# Interface mutations in a nanobody directed at the kinase RsbW

The target is the serine-protein kinase RsbW from Peptoniphilaceae: MDNKVYMTIPAKPRFLSLARLAASGICVGVDIDMDTLSDIRLLLTESCNLSFEIGEREAIDIVLMPEDDGIRFSVSGVRKERVDSDESLQITEMIIESLADELTYDEDKIIVYKNFGV

The starting nanobody, numbered sequentially along its chain, is: EVQLLESGGGLVQPGGSLRLSCAASGFNFSDYIMSWVRQAPGKGPEWVSAISWKKGRTDYADSVKGRFTISRDNSKNTLYLQMNSLRAEDTAVYYCAKINYDGPQVYEYRGQGTLVTVSS

Folding the sequences together gives this model.
């Protein structure tokens, strides 16, 4: 049906390494350079950090959505209104926007896309 | 090693303008988000503005939005802050900062800052 990977991690820093490993694992066999892979891992980590810093959820729901030319992912617990109300969250959002090819919000989820660059 | 050198501060009357510069070296300037942060006497650091290395995005603190403009010239490795309609509450030491993506310290400061004093 689809190639989506669903995962839920506790909203605690020690579990972010699992999300980073999953992002790396999804990219196995894809012809991308190390800078792009590092960007994907950082994008996922910073998106989870937004959810953690907002602090409205005890668990972070992550959906990894591989596409032909890139990867899309969503992270729960990130509302645009909350990000806009806090200057430090705006800085984290700017990091994500700068590295991503697309950034959108759907209700309480941030949705990020990164092209593999091929 | 990262070097950041701020300049352009001075004494100015309310309603006046100043343009700050930050000369950067020791890193690939065009790959980083750059930021201005200020510290008023007796207060903690306050974020002022940031500018993306990609897509031209700029963000501002509400207190300066509409009055300050951040810009960069990647060919000169230089960050700028144009400050218009200055107010007494803008008095502070202004620091240029490199944003670190993967360390415990988000802001990397290396300069001494440049003092802006807004006074009649």

All structures, and the effect of each mutation on binding, are computational predictions rather than measurements.

## CDR2 and CDR3 along the target helix

The first mutant, R57E in CDR2, is predicted to be unfavorable for binding. In the starting design, Arg57 lies against the target's helical residues Glu93, Met94 and Glu97 and forms a salt bridge with Glu93. Glutamate would bring negative charge to this acidic patch, which may explain why the mutant has no reliable pose. The starting sequence remains the working design.

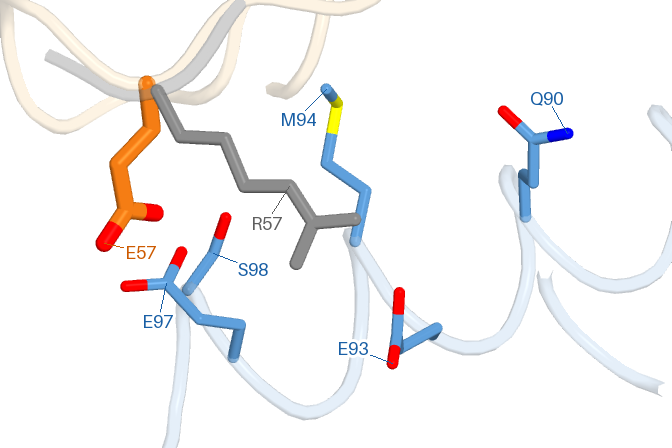
R57E laid onto the earlier pose, with the old side chain gray, the new one orange, and target residues including Glu93, Met94 and Glu97 blue. Dashes in these pictures mark polar contacts in a single prediction; the text counts only contacts that most of the models share.

Relative to the working design, A50W in CDR2 is expected to bind worse. Ala50 rests against the target's Met94, whereas the tryptophan mutant cannot be placed with confidence. An indole ring is probably too bulky for a site occupied by a methyl group, and alanine stays.

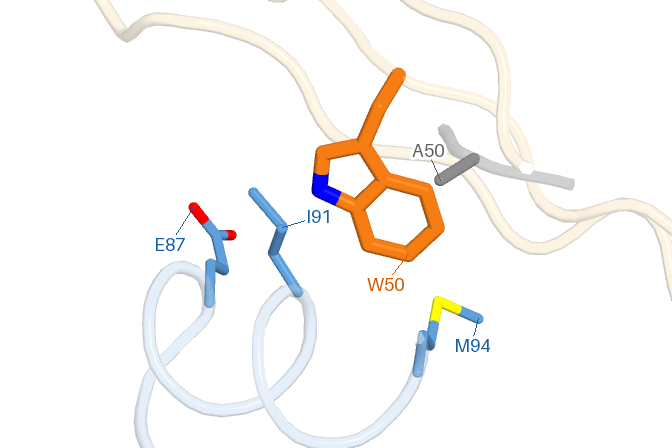
A50W with target residues Glu87, Ile91 and Met94.

The predicted effect of K54T, also in CDR2, is to weaken binding. Lys54 contacts the target's Ser98 but sits near the like charge of its Lys114. Threonine would remove that repulsion, yet yields no dependable complex, so the longer side chain may contribute more than its charge costs. Lysine is retained.

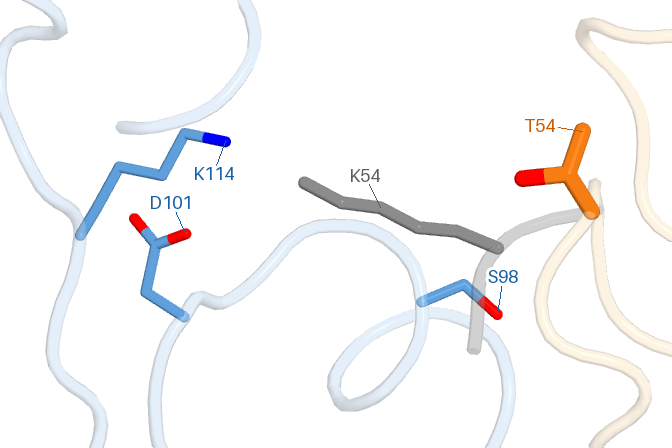
K54T on the earlier pose, with target Ser98, Asp101 and Lys114.

If we introduce I99F in CDR3, we see looser predicted binding. The binder's Ile99 makes an aliphatic contact with the target's Ile95, while the mutant's placement is uncertain. Phenylalanine is also hydrophobic, so the difficulty is plausibly the size and shape of its ring. The working design is unchanged.

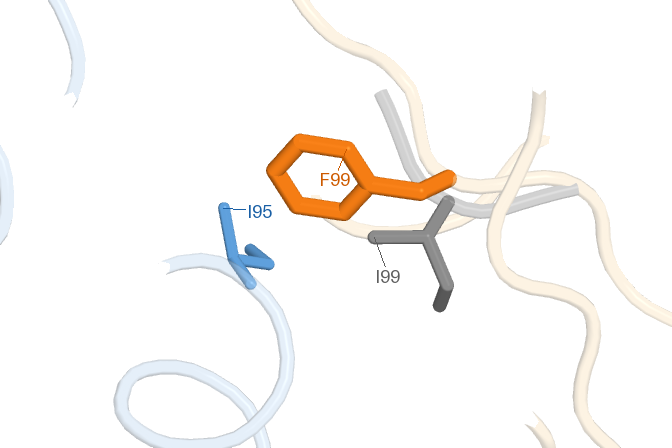
I99F on the earlier pose, beside target Ile95.

Against the working design, T58R in CDR2 likely wins on predicted binding. Thr58 only grazes the target's Met94, and arginine does the same, so the contacts do not explain the gain. T58R is carried forward into the working design.

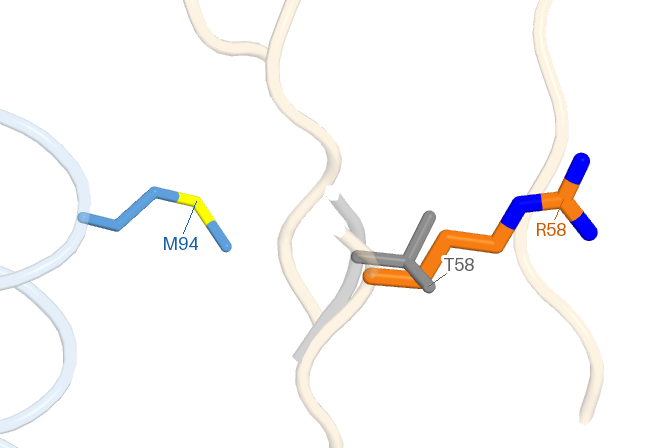
T58R beside target Met94.

## The hydrophobic contacts around target Ile95

The modeled complex suggests that I99D, made on this Arg58 background, greatly loosens binding. The binder's Ile99 still leans on the target's Ile95, but the aspartate mutant has no credible pose. A carboxylate is costly to strip of water, and a hydrocarbon neighbor probably offers nothing in return. The mutation is dropped.

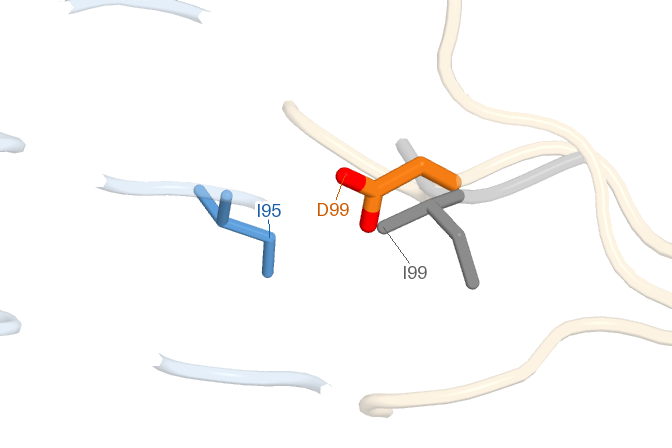
I99D on the earlier pose, beside target Ile95.

I99T is predicted to be strongly unfavorable. Threonine keeps the branched shape of isoleucine but is shorter and carries a hydroxyl, and the contact with target Ile95 gives way to an uncertain complex. Branching alone appears insufficient without the full nonpolar surface, and isoleucine stays.

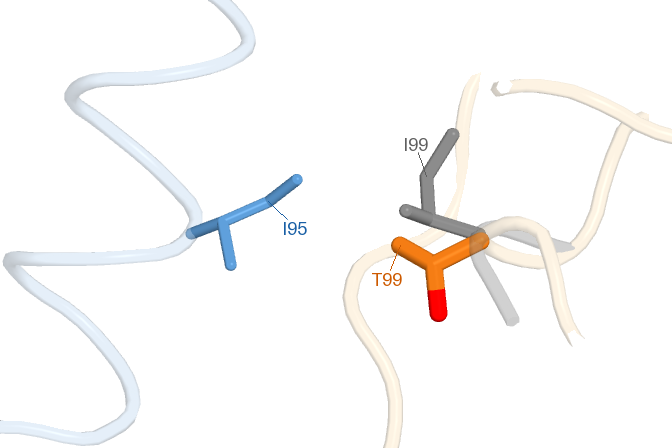
I99T on the earlier pose, beside target Ile95.

Relative to the working design, I99F, now tested alongside Arg58, is expected to bind far worse. Once again, no trustworthy arrangement replaces the contact between binder Ile99 and target Ile95, and the mutation is discarded. With charged, small polar and aromatic replacements all losing, the position seems to need both hydrophobicity and a particular fit.

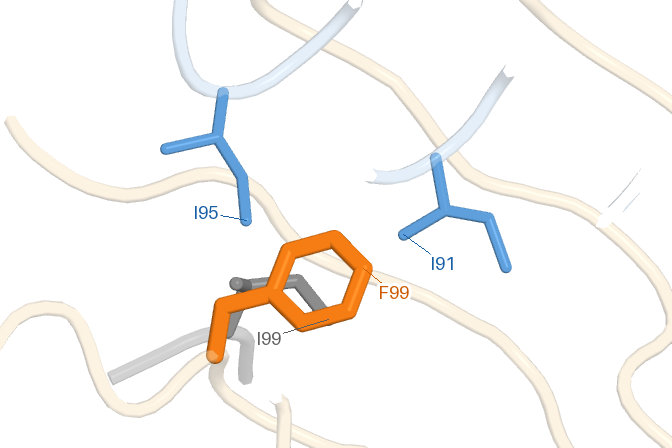
I99F with target Ile91 and Ile95.

The computed effect of I33T in CDR1 is to weaken binding sharply. In the working design, Ile33 spans the target's Met94, Ile95 and Ser98; with threonine, the binder has no well-defined position. A smaller, more polar side chain would probably cover the two hydrophobic residues poorly, and Ile33 is kept.

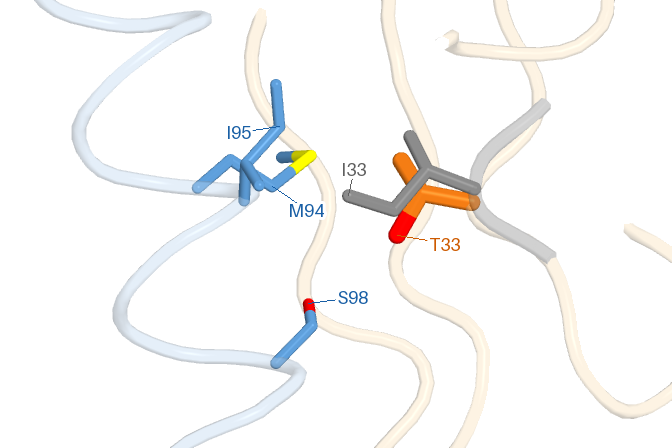
I33T on the earlier pose, with target Met94, Ile95 and Ser98.

## The basic residues of CDR2

If we introduce K55D, the prediction is much looser binding. Lys55, which initially hydrogen-bonds to the target backbone at Ala100 and Asp101, forms a salt bridge with target Glu97 in the working design. Aspartate would turn that attraction into repulsion, a plausible reason why no reliable complex emerges. Lysine remains.

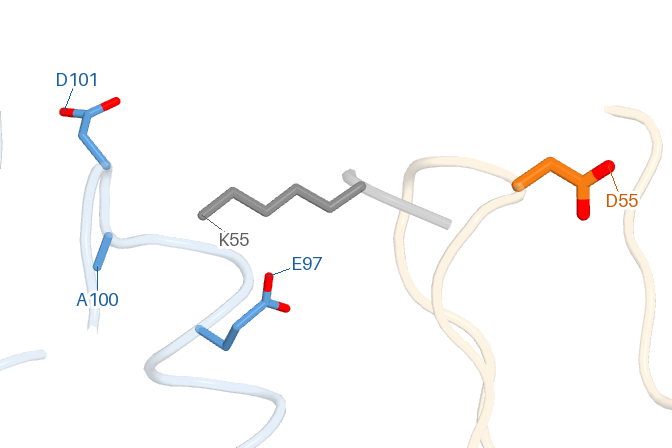
K55D on the earlier pose, with target Glu97, Ala100 and Asp101.

Against the working design, R57Y likely loses heavily on modeled binding. Arg57 contacts the target's Met94 and pairs with its Glu93, while the tyrosine mutant cannot be positioned securely. A ring could in principle cover methionine, but it cannot form a salt bridge, which suggests that positive charge matters here. Arginine is retained.

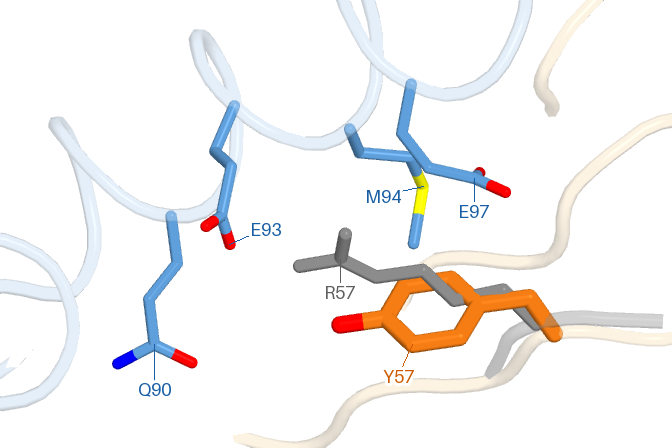
R57Y on the earlier pose, with target Gln90, Glu93, Met94 and Glu97.

Modeling suggests that R58Y, versus the working design, loosens binding considerably. Arg58 makes only glancing contact with the target's Met94, yet tyrosine leaves the pose in doubt. So slight a contact does not account for so large a loss. Arg58 stays.

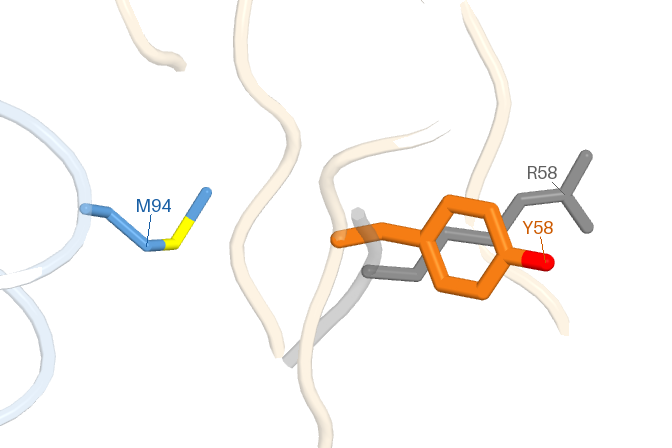
R58Y beside target Met94.

## CDR3 near target Ile91 and Ile95

V106R is predicted to be strongly favorable. Val106 touches only the target's Ile95. Arginine preserves that contact and reaches three more target residues, lying against Ile91, hydrogen-bonding to Thr92 and forming a salt bridge with Glu46. Its aliphatic stem apparently does the work of valine while its charged tip finds polar partners farther away.

Elsewhere, the binder's Tyr101 loses contact with target Leu99, and its Lys54 again approaches the like charge of target Lys114. The gain seems to outweigh both changes, and V106R joins T58R in the working design.

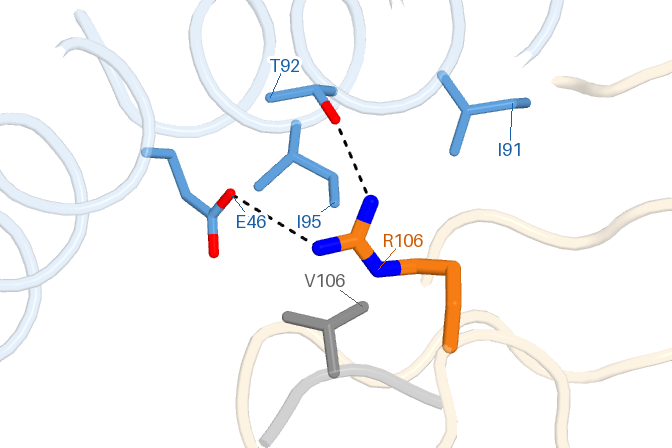
V106R, with the old binder laid onto the new pose, among target Glu46, Ile91, Thr92 and Ile95.

## CDR2 around target Met94 and Ser98

Relative to this updated working design, R58G is expected to bind far worse. Glycine has no persistent contact with the target, so the light touch on its Met94 disappears, and the binder's neighboring Arg57 also loses contact with that methionine. Arg58, which is kept, may therefore act indirectly, supporting the local conformation better than threonine, tyrosine or glycine.

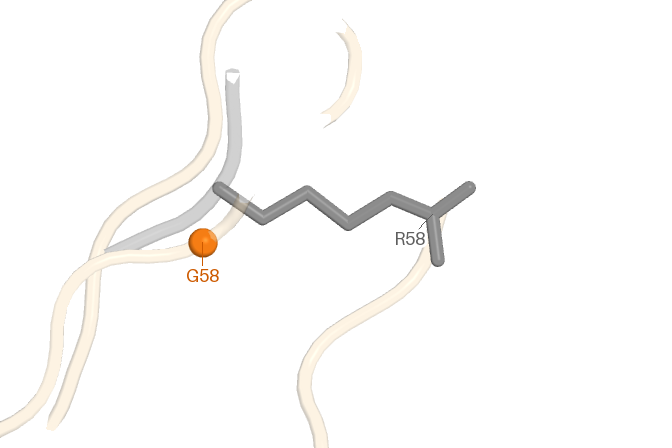
R58G, with no target residue close enough to be drawn.

The predicted effect of S52H is to weaken binding greatly. Ser52 sits against the target's Met94 and hydrogen-bonds to its Ser98, whereas the histidine mutant lacks a convincing pose. An imidazole ring may be too large for this close approach to the helix, and serine remains.

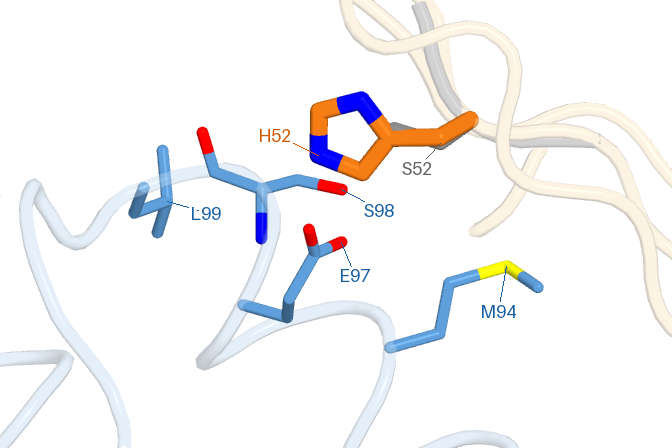
S52H on the earlier pose, with target Met94, Glu97, Ser98 and Leu99.

If we introduce A50V, we see looser binding in the model. Valine meets the target's Met94 as alanine does, and the binder's Lys54 gains a contact with target Ser98, so no lost contact explains the result. Taken with A50W, it suggests that there is little room for added bulk. Alanine is retained.

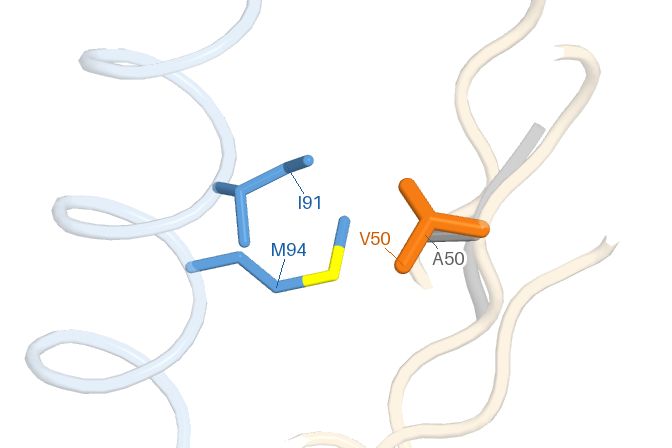
A50V with target Ile91 and Met94.

Against the working design, W53G likely wins on predicted binding. Trp53 rests on the target's Ser98, while glycine makes no lasting contact, and the binder's Ser52 also loses its contact with target Met94 and its hydrogen bond to Ser98. In exchange, binder Tyr101 regains target Leu99, and binder Lys54 is no longer close to target Lys114. Removing the indole may let the loops settle more favorably, although these effects cannot be separated. W53G is carried forward.

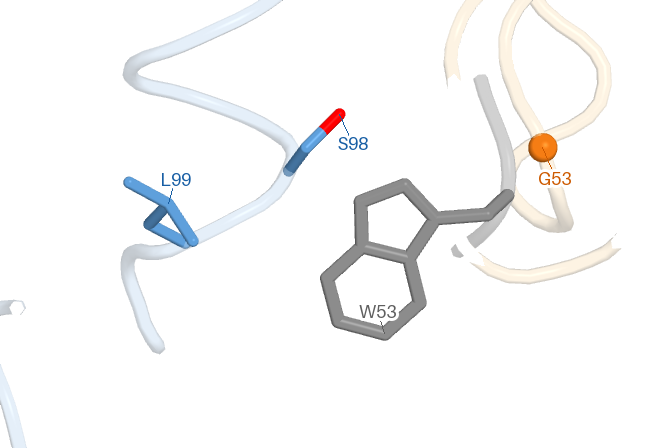
W53G with target Ser98 and Leu99.

The modeled complex suggests that R57M, versus the working design, loosens binding severely. Here Arg57 forms salt bridges with both Glu93 and Glu97 of the target and lies along its Met94, despite the nearby like charge of target Lys80. Methionine merely brushes Met94 and Glu97. A new hydrogen bond from binder Lys55 to the backbone of target Glu97 apparently cannot replace the lost charge pairing, and arginine stays.

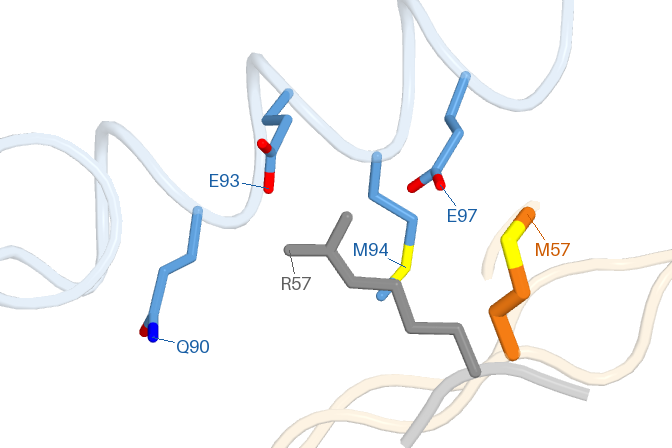
R57M with target Gln90, Glu93, Met94 and Glu97.

## The interface as a whole

The highest-ranked design of the series carries T58R, V106R and W53G. It has a confidently modeled interface and is predicted to bind far better than the starting nanobody.

Its sequence is: EVQLLESGGGLVQPGGSLRLSCAASGFNFSDYIMSWVRQAPGKGPEWVSAISGKKGRRDYADSVKGRFTISRDNSKNTLYLQMNSLRAEDTAVYYCAKINYDGPQRYEYRGQGTLVTVSS

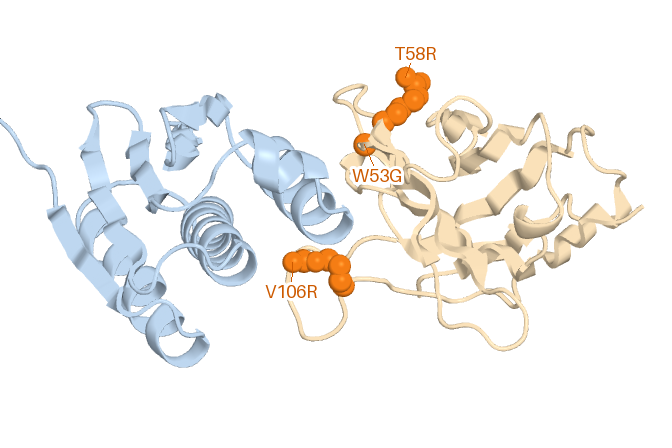
The whole final complex, with the target pale blue, the binder pale orange and the side chains that differ from the start as orange spheres.

The predictions favor a binder that covers the hydrophobic face of the target helix with closely fitting side chains. Binder Ile33 meets target Met94 and Ile95, binder Ala50 meets Met94, and binder Ile99 meets Ile95. Isoleucine is preferred at 33 and 99 over every replacement tried, and position 50 is best kept small. The binder's Tyr101 also lies on target Ile95 and Leu99, and its framework Trp47 on target Glu87, although neither is tested by mutation.

Around this center, the predictions favor long, positively charged side chains. Binder Arg57 pairs with target Glu93 and Glu97, and binder Arg106 with target Glu46, while each also contacts the hydrophobic face. Within CDR2, lysine at 54 and 55, arginine at 58, serine at 52 and glycine in place of tryptophan at 53 are preferred, though none is a principal contact in the final complex. The changes to avoid in the binder are added bulk at 50 or 52, polar residues at 33 or 99, an aromatic ring at 99, and removal or reversal of the positive charges in CDR2.